# Stepwise changes to a minibinder against a Sphingomonas adhesin E-like protein

The target was the surface-adhesin protein E-like domain-containing protein from Sphingomonas.

Target sequence: MRPIWMLIAVLAMPAAAAAPMPRWAAVGTGAGGGAIEIDRASLTWRAQQRVWWRIRYVPAKRDGTVEERHLELIDCRSGESAVIETVSLNGAGQVIANQRDGEELAMQRINPPTPGTTGETVVEGACRLRPPPPPPPRKRR

Starting binder: MKELEEKIKKAEKQFYKQLYNAFPIYGKGGAISVFEDPDFREELEKIVEYYKEKLKKAIEEAKQ

Here is the predicted structure of the unmutated complex.
């Protein structure tokens, strides 16, 4: 049974409880129902970005993978993207596989994602979630 | 005819780029993992269907 004063205390702290946005932003659902999430800390205001995103699997894949993280080159002007790096993690958070192709090879593979796939969800979500550009530097008088 | 051949070759290149980006390959799992994993199979089917329809359109446009 929850005491009523705990609910009142929660309501009395709305400004102090204005928490920062979660680091991982859900932008869709992958095959198997797991959330597709963008790492907000990797987003910039620029059209061309290097964005970390992840998908989690339930149940774990046969090799123990419960989470894949991807570093992806995304060009928000063209809607094209390519994966730079993939990291597979098990249920204990240990890296069990790491594939890193690098940016030069990624640029050779840059391509619009296929409609209806995870790639499309990632590009559209990342480009939608970009922070605003920083203000221009103030000039002295 | 050359225009159709160029469209086919371009679509093939785009298809292979999509396979590389959708299924990053690490030594474990290979092609058997993709076919036996329902998550990867679902993504593969979407990519195949999209490029199949793209080629069908190119062929129909070349007939006109």
């Amino acid at each position: 049974m929850r005491p009523i004063w705990m609910l009142i205390a929660v309501l009395a702290m709305p400004a102090a409880a204005a928490a920062p946005m979660p680091r991982w932003a859900a932008v869709g659902t992958g095959a198997g129902g797991g959330a597709i999430e963008i790492d907000r800390a990797s987003l910039t205001w620029r059209a061309q970005q290097r964005v970390w995103w992840r998908i989690r699997y339930v149940p774990a894949k046969r090799d123990g993978t419960v989470e894949e993280r991807h570093l992806e080159l995304i060009d928000c002007r063209s809607g094209e993207s390519a994966v730079i790096e993939t990291v597979s993690l098990n249920g204990a958070g240990q890296v069990i596989a790491n594939q890193r192709d690098g940016e030069e090879l990624a640029m050779q593979r840059i391509n619009p994602p296929t409609p209806g796939t995870t790639g499309e969800t990632v590009v559209e979500g990342a480009c939608r979630l970009r922070p605003p550009p920083p203000p221009p530097p103030r000039k002295r008088r | 005819m050359k225009e159709l051949e160029e469209k086919i070759k371009k679509a093939e290149k785009q298809f292979y780029k999509q396979l590389y980006n959708a299924f990053p390959i690490y030594g474990k799992g290979g092609a058997i993992s993709v076919f036996e994993d329902p998550d990867f199979r679902e993504e593969l089917e979407k990519i195949v269907e999209y490029y199949k329809e793209k080629l069908k359109k190119a062929i129909e446009e070349a007939k006109q």

All structures and effects on binding were computed from a model's assessment of the interface, and none was measured.

## 1. D37S+I47L

In the starting binder, the first parent, D37 formed a salt bridge with target K61, and I47 rested on target T114. The changes were predicted to impair binding and were dropped. S37 only grazed the target, L47 kept its contact, and binder Q18 and D39 lost a hydrogen bond and a salt bridge, respectively. These indirect losses may have mattered, but neither change was tested alone.

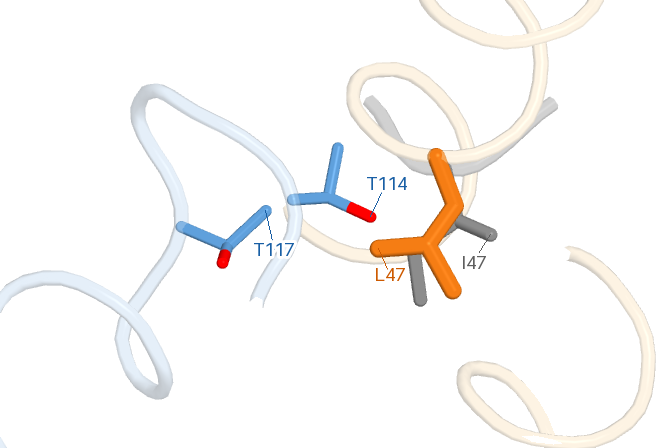
I47L near target T114 and T117, with the old side chain gray, the new one orange and target residues blue. In every panel, a dashed line is a polar contact in that particular model; the discussion ignores those that don't recur across predictions.

## 2. K46H+Y50E

On binder helix 3, K46 hydrogen-bonded to the backbone of target G116 and touched T117, while Y50 lay against target T114 and P115. This pair was predicted to impair binding severely and was discarded. The variant could not be placed reliably. The target loop may need the reach of lysine, the broad ring of tyrosine, or both.

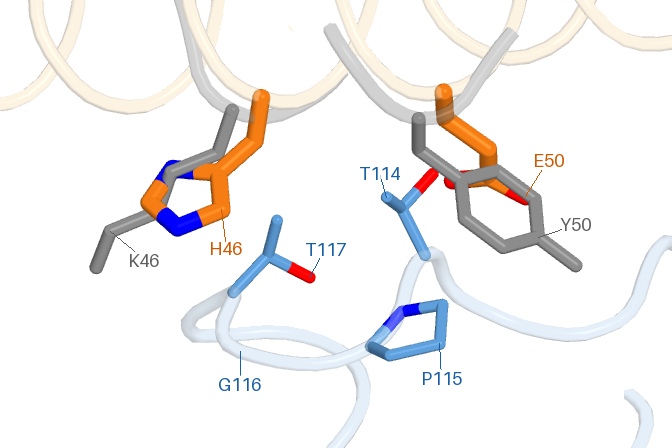
K46H+Y50E laid onto the parent's pose, beside target T114 to T117.

## 3. P24M+D37N

Binder P24, in helix 1, touched target T86, and loop residue D37 paired with target K61. The step was predicted to improve binding, and the variant became the parent. In a shifted pose, M24 lay against target V83, Q99, R100 and D101, and its backbone hydrogen-bonded to T86 and Q99. N37 gave up the salt bridge. Methionine offers a longer nonpolar side chain and the backbone NH that proline lacks, which plausibly outweighed that loss.

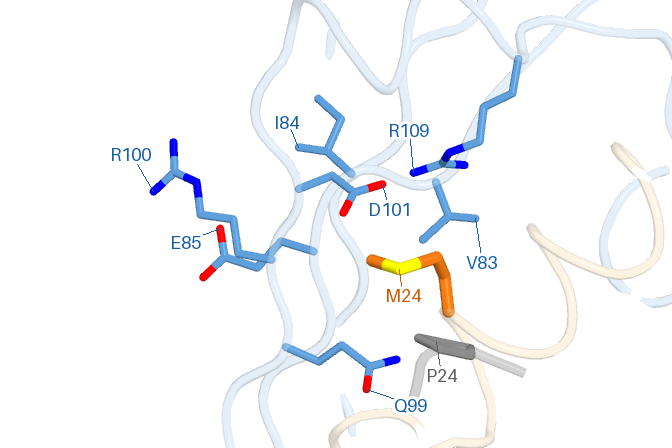
P24M among target V83, Q99, R100 and D101.

## 4. K17T+I25Q+E42D

Binder K17 contacted target R109 and N111, I25 sat against target W53, H70 and V83, and E42 met target A31 and G32. A large impairment of binding was predicted, so the parent stood. T17 kept its partners and D42 still touched A31, but Q25 lost V83. A polar amide in a largely hydrophobic site was a likely cost.

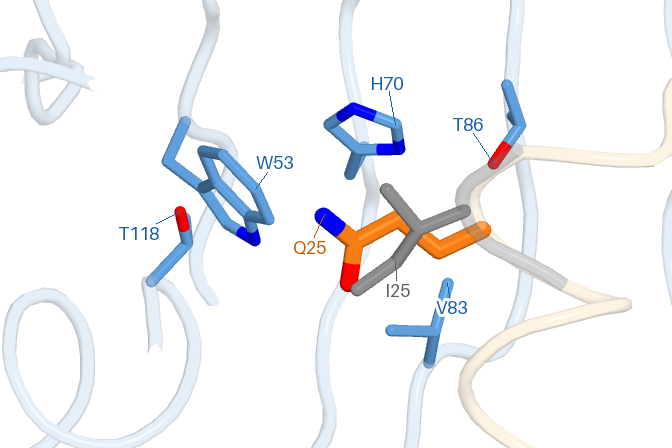
I25Q beside target W53, H70, V83 and T86.

## 5. N21Q+A31L+E43D

Binder N21 hydrogen-bonded to target R109 and the V83 backbone, and E43 contacted target A31, T117 and T118. The binder's own A31 had no stable partner. Together the changes were predicted to improve binding, and all were carried forward. Q21 kept the earlier bonds, added one to target E72 and fitted against A82 and V83. D43 bonded to both the backbone and side chain of T118, while L31 stayed clear of the target. Better-matched lengths of the polar side chains probably explained the gain.

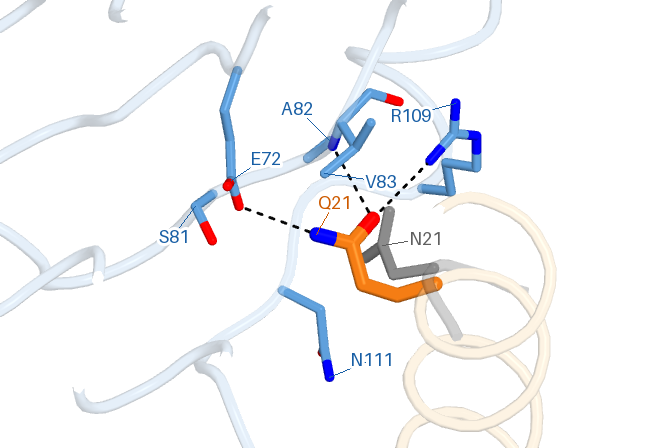
N21Q among target E72, A82, V83 and R109.

## 6. I25E+D39S

Binder I25 occupied the patch formed by target W53, H70 and V83, while D39 touched target G30 and I55 and bonded to the A31 and G32 backbone. The changes were predicted to impair binding greatly and were not kept. E25 lost V83 and sat near target E72, and S39 retained only the backbone bonds. Charge repulsion and lost nonpolar contact were the likely causes.

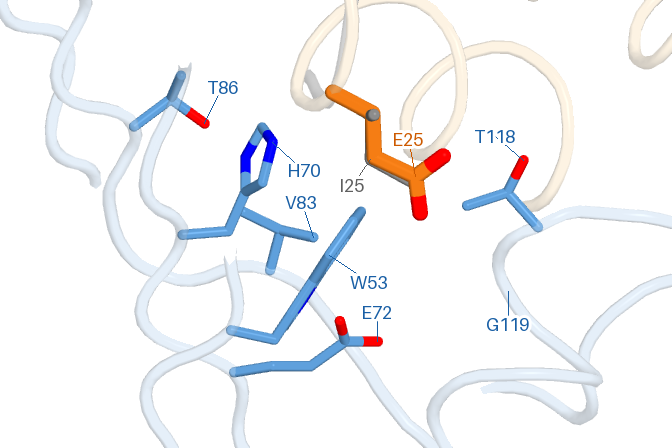
I25E near target W53, H70, E72 and V83.

## 7. Q18V+K28F

Binder Q18 hydrogen-bonded to target P112 and T114. Binder K28, in a loop, touched target A97 and bonded through its backbone to K61. Predicted binding was essentially unchanged, and the parent was retained. V18 lost the hydrogen bonds, whereas F28 kept the backbone bond and leaned on target T86 and Q99. A loss and a gain may have cancelled.

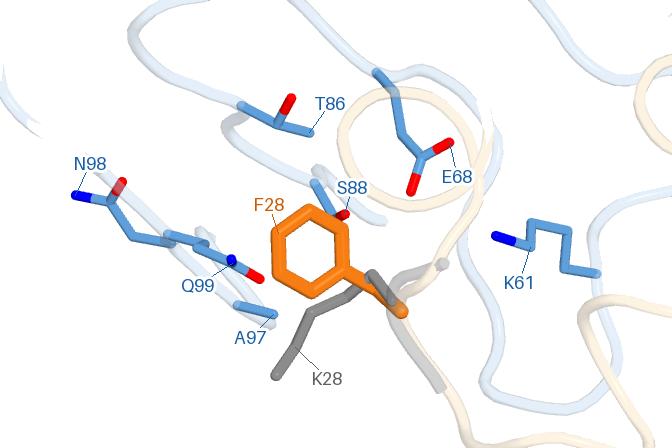
K28F near target K61, T86, A97 and Q99.

## 8. E42D+K46G+I47V

Along binder helix 3, E42, K46 and I47 contacted target A31, G116 and T114, respectively. Shortening all three was predicted to impair binding sharply, and the variant was set aside. D42 and V47 kept their partners, but G46 lost the bond to G116, and binder D43 lost its bond to the target T118 side chain. Glycine probably both removed a useful contact and loosened the helix.

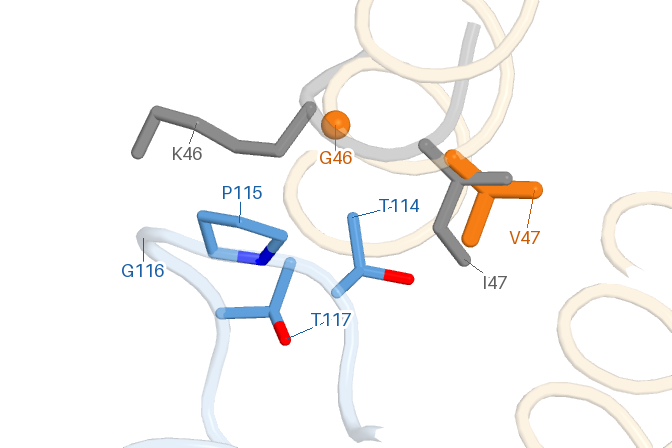
K46G+I47V facing target T114 to T117.

## 9. K46I+Y50D

Binder K46 bonded to the target G116 backbone, and Y50 covered target T114 and P115. The parent stayed in place, as this step was predicted to impair binding heavily. I46 touched G116 and T117 without a hydrogen bond, and D50 no longer reached P115. Nonpolar bulk may be a poor substitute for the lysine amine, and a small carboxylate for a ring lying on proline.

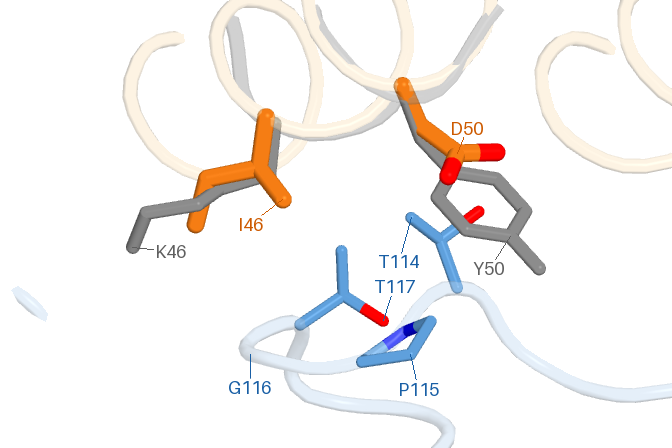
K46I+Y50D beside target T114, P115, G116 and T117.

## 10. Q21N+N37D+E49N

Binder Q21 engaged target E72, A82, V83 and R109, N37 brushed target Y57 and K61, and E49 had no lasting contact. The combination was predicted to impair binding and was dropped. D37 regained the K61 salt bridge, but N21 lost the E72 bond and the close fit on A82 and V83. As in step 5, glutamine's extra reach appeared valuable, and the restored bridge did not compensate.

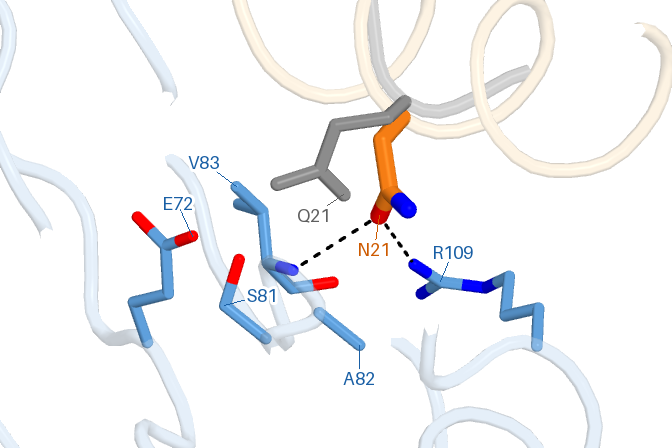
Q21N among target E72, A82, V83 and R109.

## 11. Q14A+K46H+I47T

Binder Q14 lay lightly against target N111 and P112, while K46 and I47 held target G116 and T114. These changes were predicted to impair binding severely and went no further. No dependable pose emerged, so contacts could not explain the result. K46H, shared with step 2, was a plausible contributor.

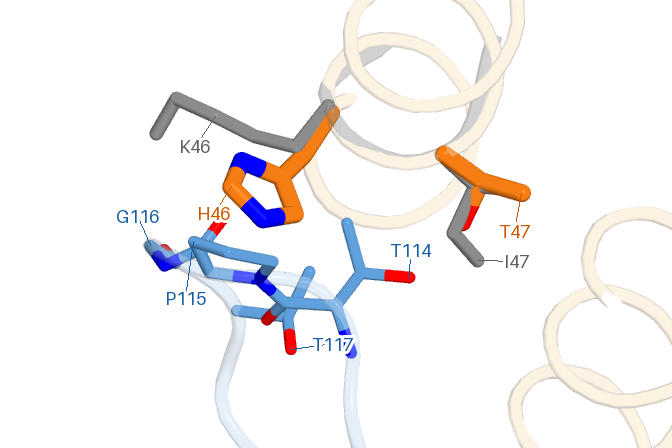
K46H+I47T superimposed on the parent's pose, near target T114 to T117.

## 12. I25K+D43S

Binder I25 nestled against target W53, H70 and V83, and D43 touched target T117 and hydrogen-bonded to T118. Binding was predicted to be greatly impaired, leaving the parent unchanged. The model found no convincing placement. Burying a charge at position 25 was probably costly, and serine may have been too short to replace D43.

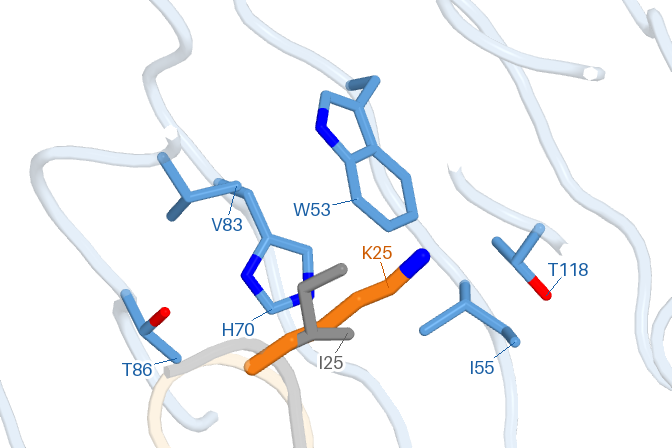
I25K laid onto the parent's pose, near target W53, H70 and V83.

## 13. K17E+M24Y+P38S

Binder K17 lay along target R109 and N111, M24 against target V83, I84 and D101, and P38 on target G32. The step was predicted to impair binding and was not adopted. E17 gained a salt bridge to R109 and Y24 made new hydrogen bonds to the target backbone, but S38 scarcely reached the target, and binder Q21 lost its bonds to target E72 and R109. The new contacts apparently came at the expense of more useful ones.

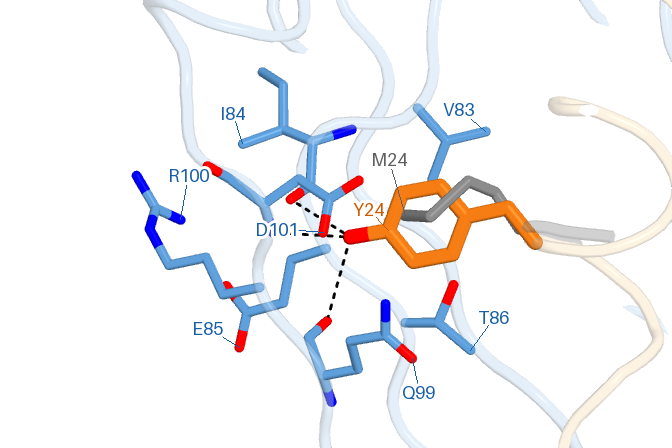
M24Y among target V83, I84, Q99 and D101.

## 14. Q14H+D43S+K46L

Binder Q14 skimmed target N111 and P112, while D43 and K46 hydrogen-bonded to target T118 and G116. Replacing them was predicted to impair binding strongly, and the parent was kept. The variant's position on the target was uncertain. Weakening neighboring polar anchors together may have released helix 3 from the target loop.

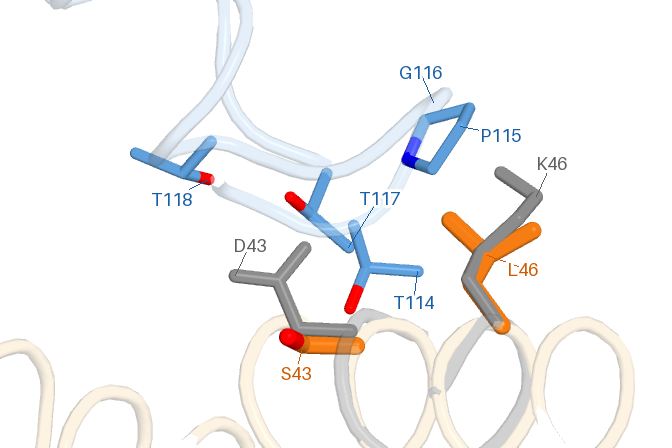
K46L+D43S overlaid on the parent's pose, beside target T114 to T118.

## 15. E3S+K13R+E36D

Binder E3 and K13 had no regular target partners, and E36, in helix 2, formed a salt bridge with target R62. The changes were predicted to leave binding about the same and were not retained. D36 preserved the bridge, while S3 and R13 stayed out of the interface. The flexible arginine presumably accommodated either acid.

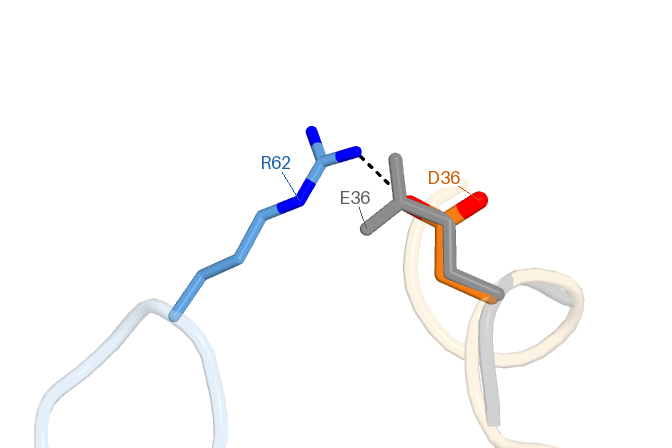
E36D beside target R62.

## 16. A22L+K28A+K52S

Of these binder residues, only K28 consistently met the target, at K61 and A97. This step was predicted to improve binding and supplied the new parent. A28 settled on target T86 and bonded through its backbone to Q99, while binder Y26 and D43 gained close contact with target I55 and T118. The small alanine may have let the loop seat better, although L22 and S52, still outside the interface, could have acted through the binder's fold.

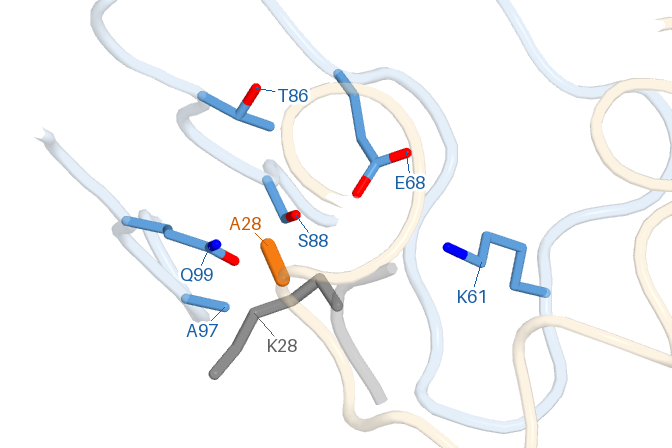
K28A near target K61, T86, A97 and Q99.

## 17. Q21V+Y50M

Binder Q21 hydrogen-bonded to target E72, V83 and R109, and Y50 rested on target T114 and P115. An impairment of binding was predicted, and the pair was discarded. V21 made only glancing contacts, and M50 kept T114 but lost P115. Valine's side chain cannot hydrogen-bond and methionine lacks a flat ring, so both probably contributed.

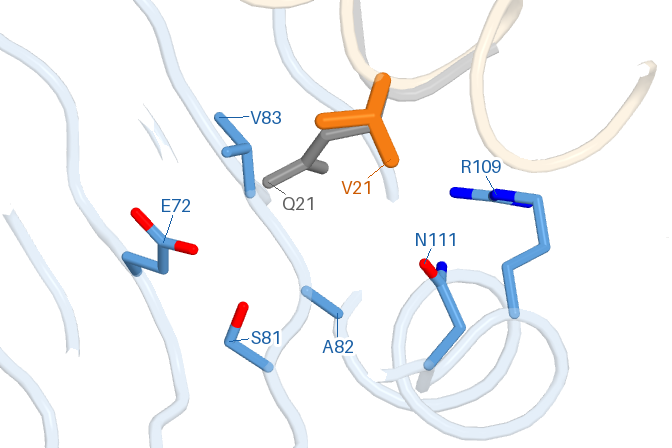
Q21V near target E72, V83, R109 and N111.

## 18. K17N+S33D+E36A

Binder K17 touched target R109 and N111, S33 had no persistent contact, and E36 paired with target R62. Little effect on binding was predicted, so the parent remained. N17 kept the same neighbors, and D33 took over the salt bridge that A36 could not make. R62 seemed to accept an acid from either turn of helix 2.

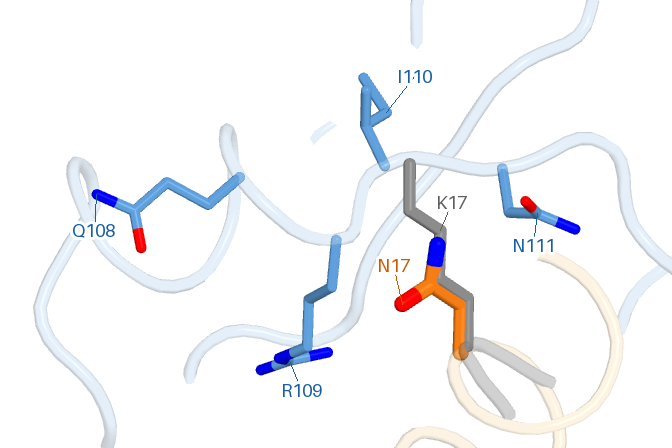
K17N beside target R109 and N111.

## 19. Y20Q+M24N+D39Y

Binder Y20 contacted target D101 and R109, M24 lay on target V83, Q99 and D101, and D39 met target G30 to G32. The changes were predicted to impair binding and were dropped. Q20 lost D101, N24 traded some nonpolar contact for hydrogen bonds, and Y39 reached target I55 and Y57 but gave up the bonds to A31 and G32. Binder Q21 also lost its bond to target R109. Any of these losses could have been responsible.

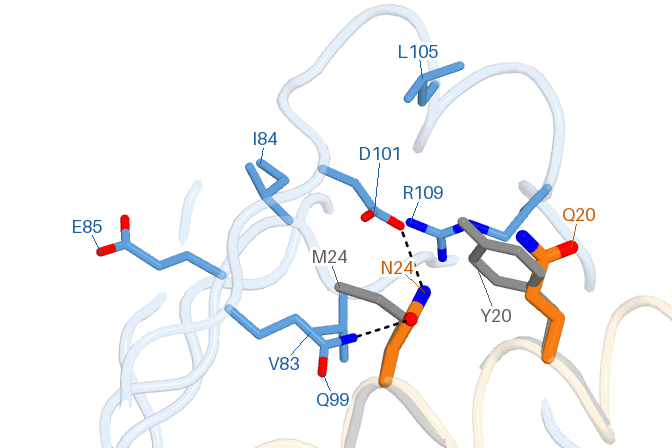
M24N+Y20Q near target V83, Q99, D101 and R109.

## The final design and what the target favored

The best design came from step 16 and carried N21Q+A22L+P24M+K28A+A31L+D37N+E43D+K52S. It was predicted to bind far better than the starting binder, with a confidently modelled interface.

Final binder: MKELEEKIKKAEKQFYKQLYQLFMIYGAGGLISVFENPDFREDLEKIVEYYSEKLKKAIEEAKQ

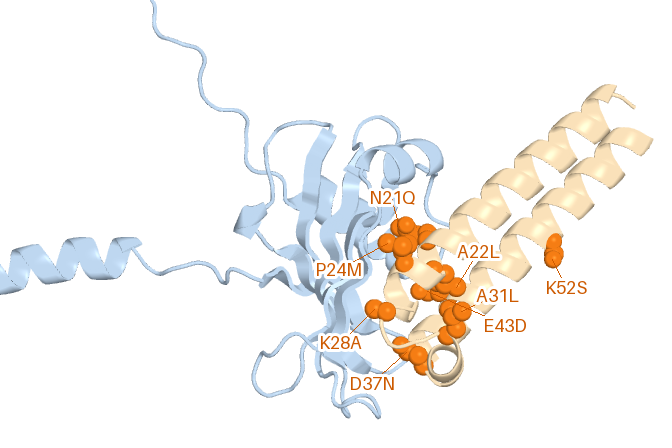
The final complex, with the target pale blue, the binder pale orange and side chains that differ from the start as orange spheres.

Because changes always came in groups, preferences at single positions remained inferences. On binder helix 1, the predictions favored glutamine at 21 to link target E72, V83 and R109, a flexible nonpolar methionine at 24, and hydrophobic isoleucine at 25 against target W53, H70 and V83. Alanine suited loop position 28.

On binder helix 3, they favored aspartate at 39 for the target A31 and G32 backbone, and a firm hold on the target's T114 to T118 loop through aspartate at 43, lysine at 46, isoleucine at 47 and tyrosine at 50. The salt bridge to target K61 appeared dispensable, and the one to R62 could be moved.

The predictions argued most strongly against polar or charged residues at binder position 25, replacement of K46, serine at 43 and acids at 50. They also disfavored gaining new contacts at the cost of the hydrogen bonds made by Q21.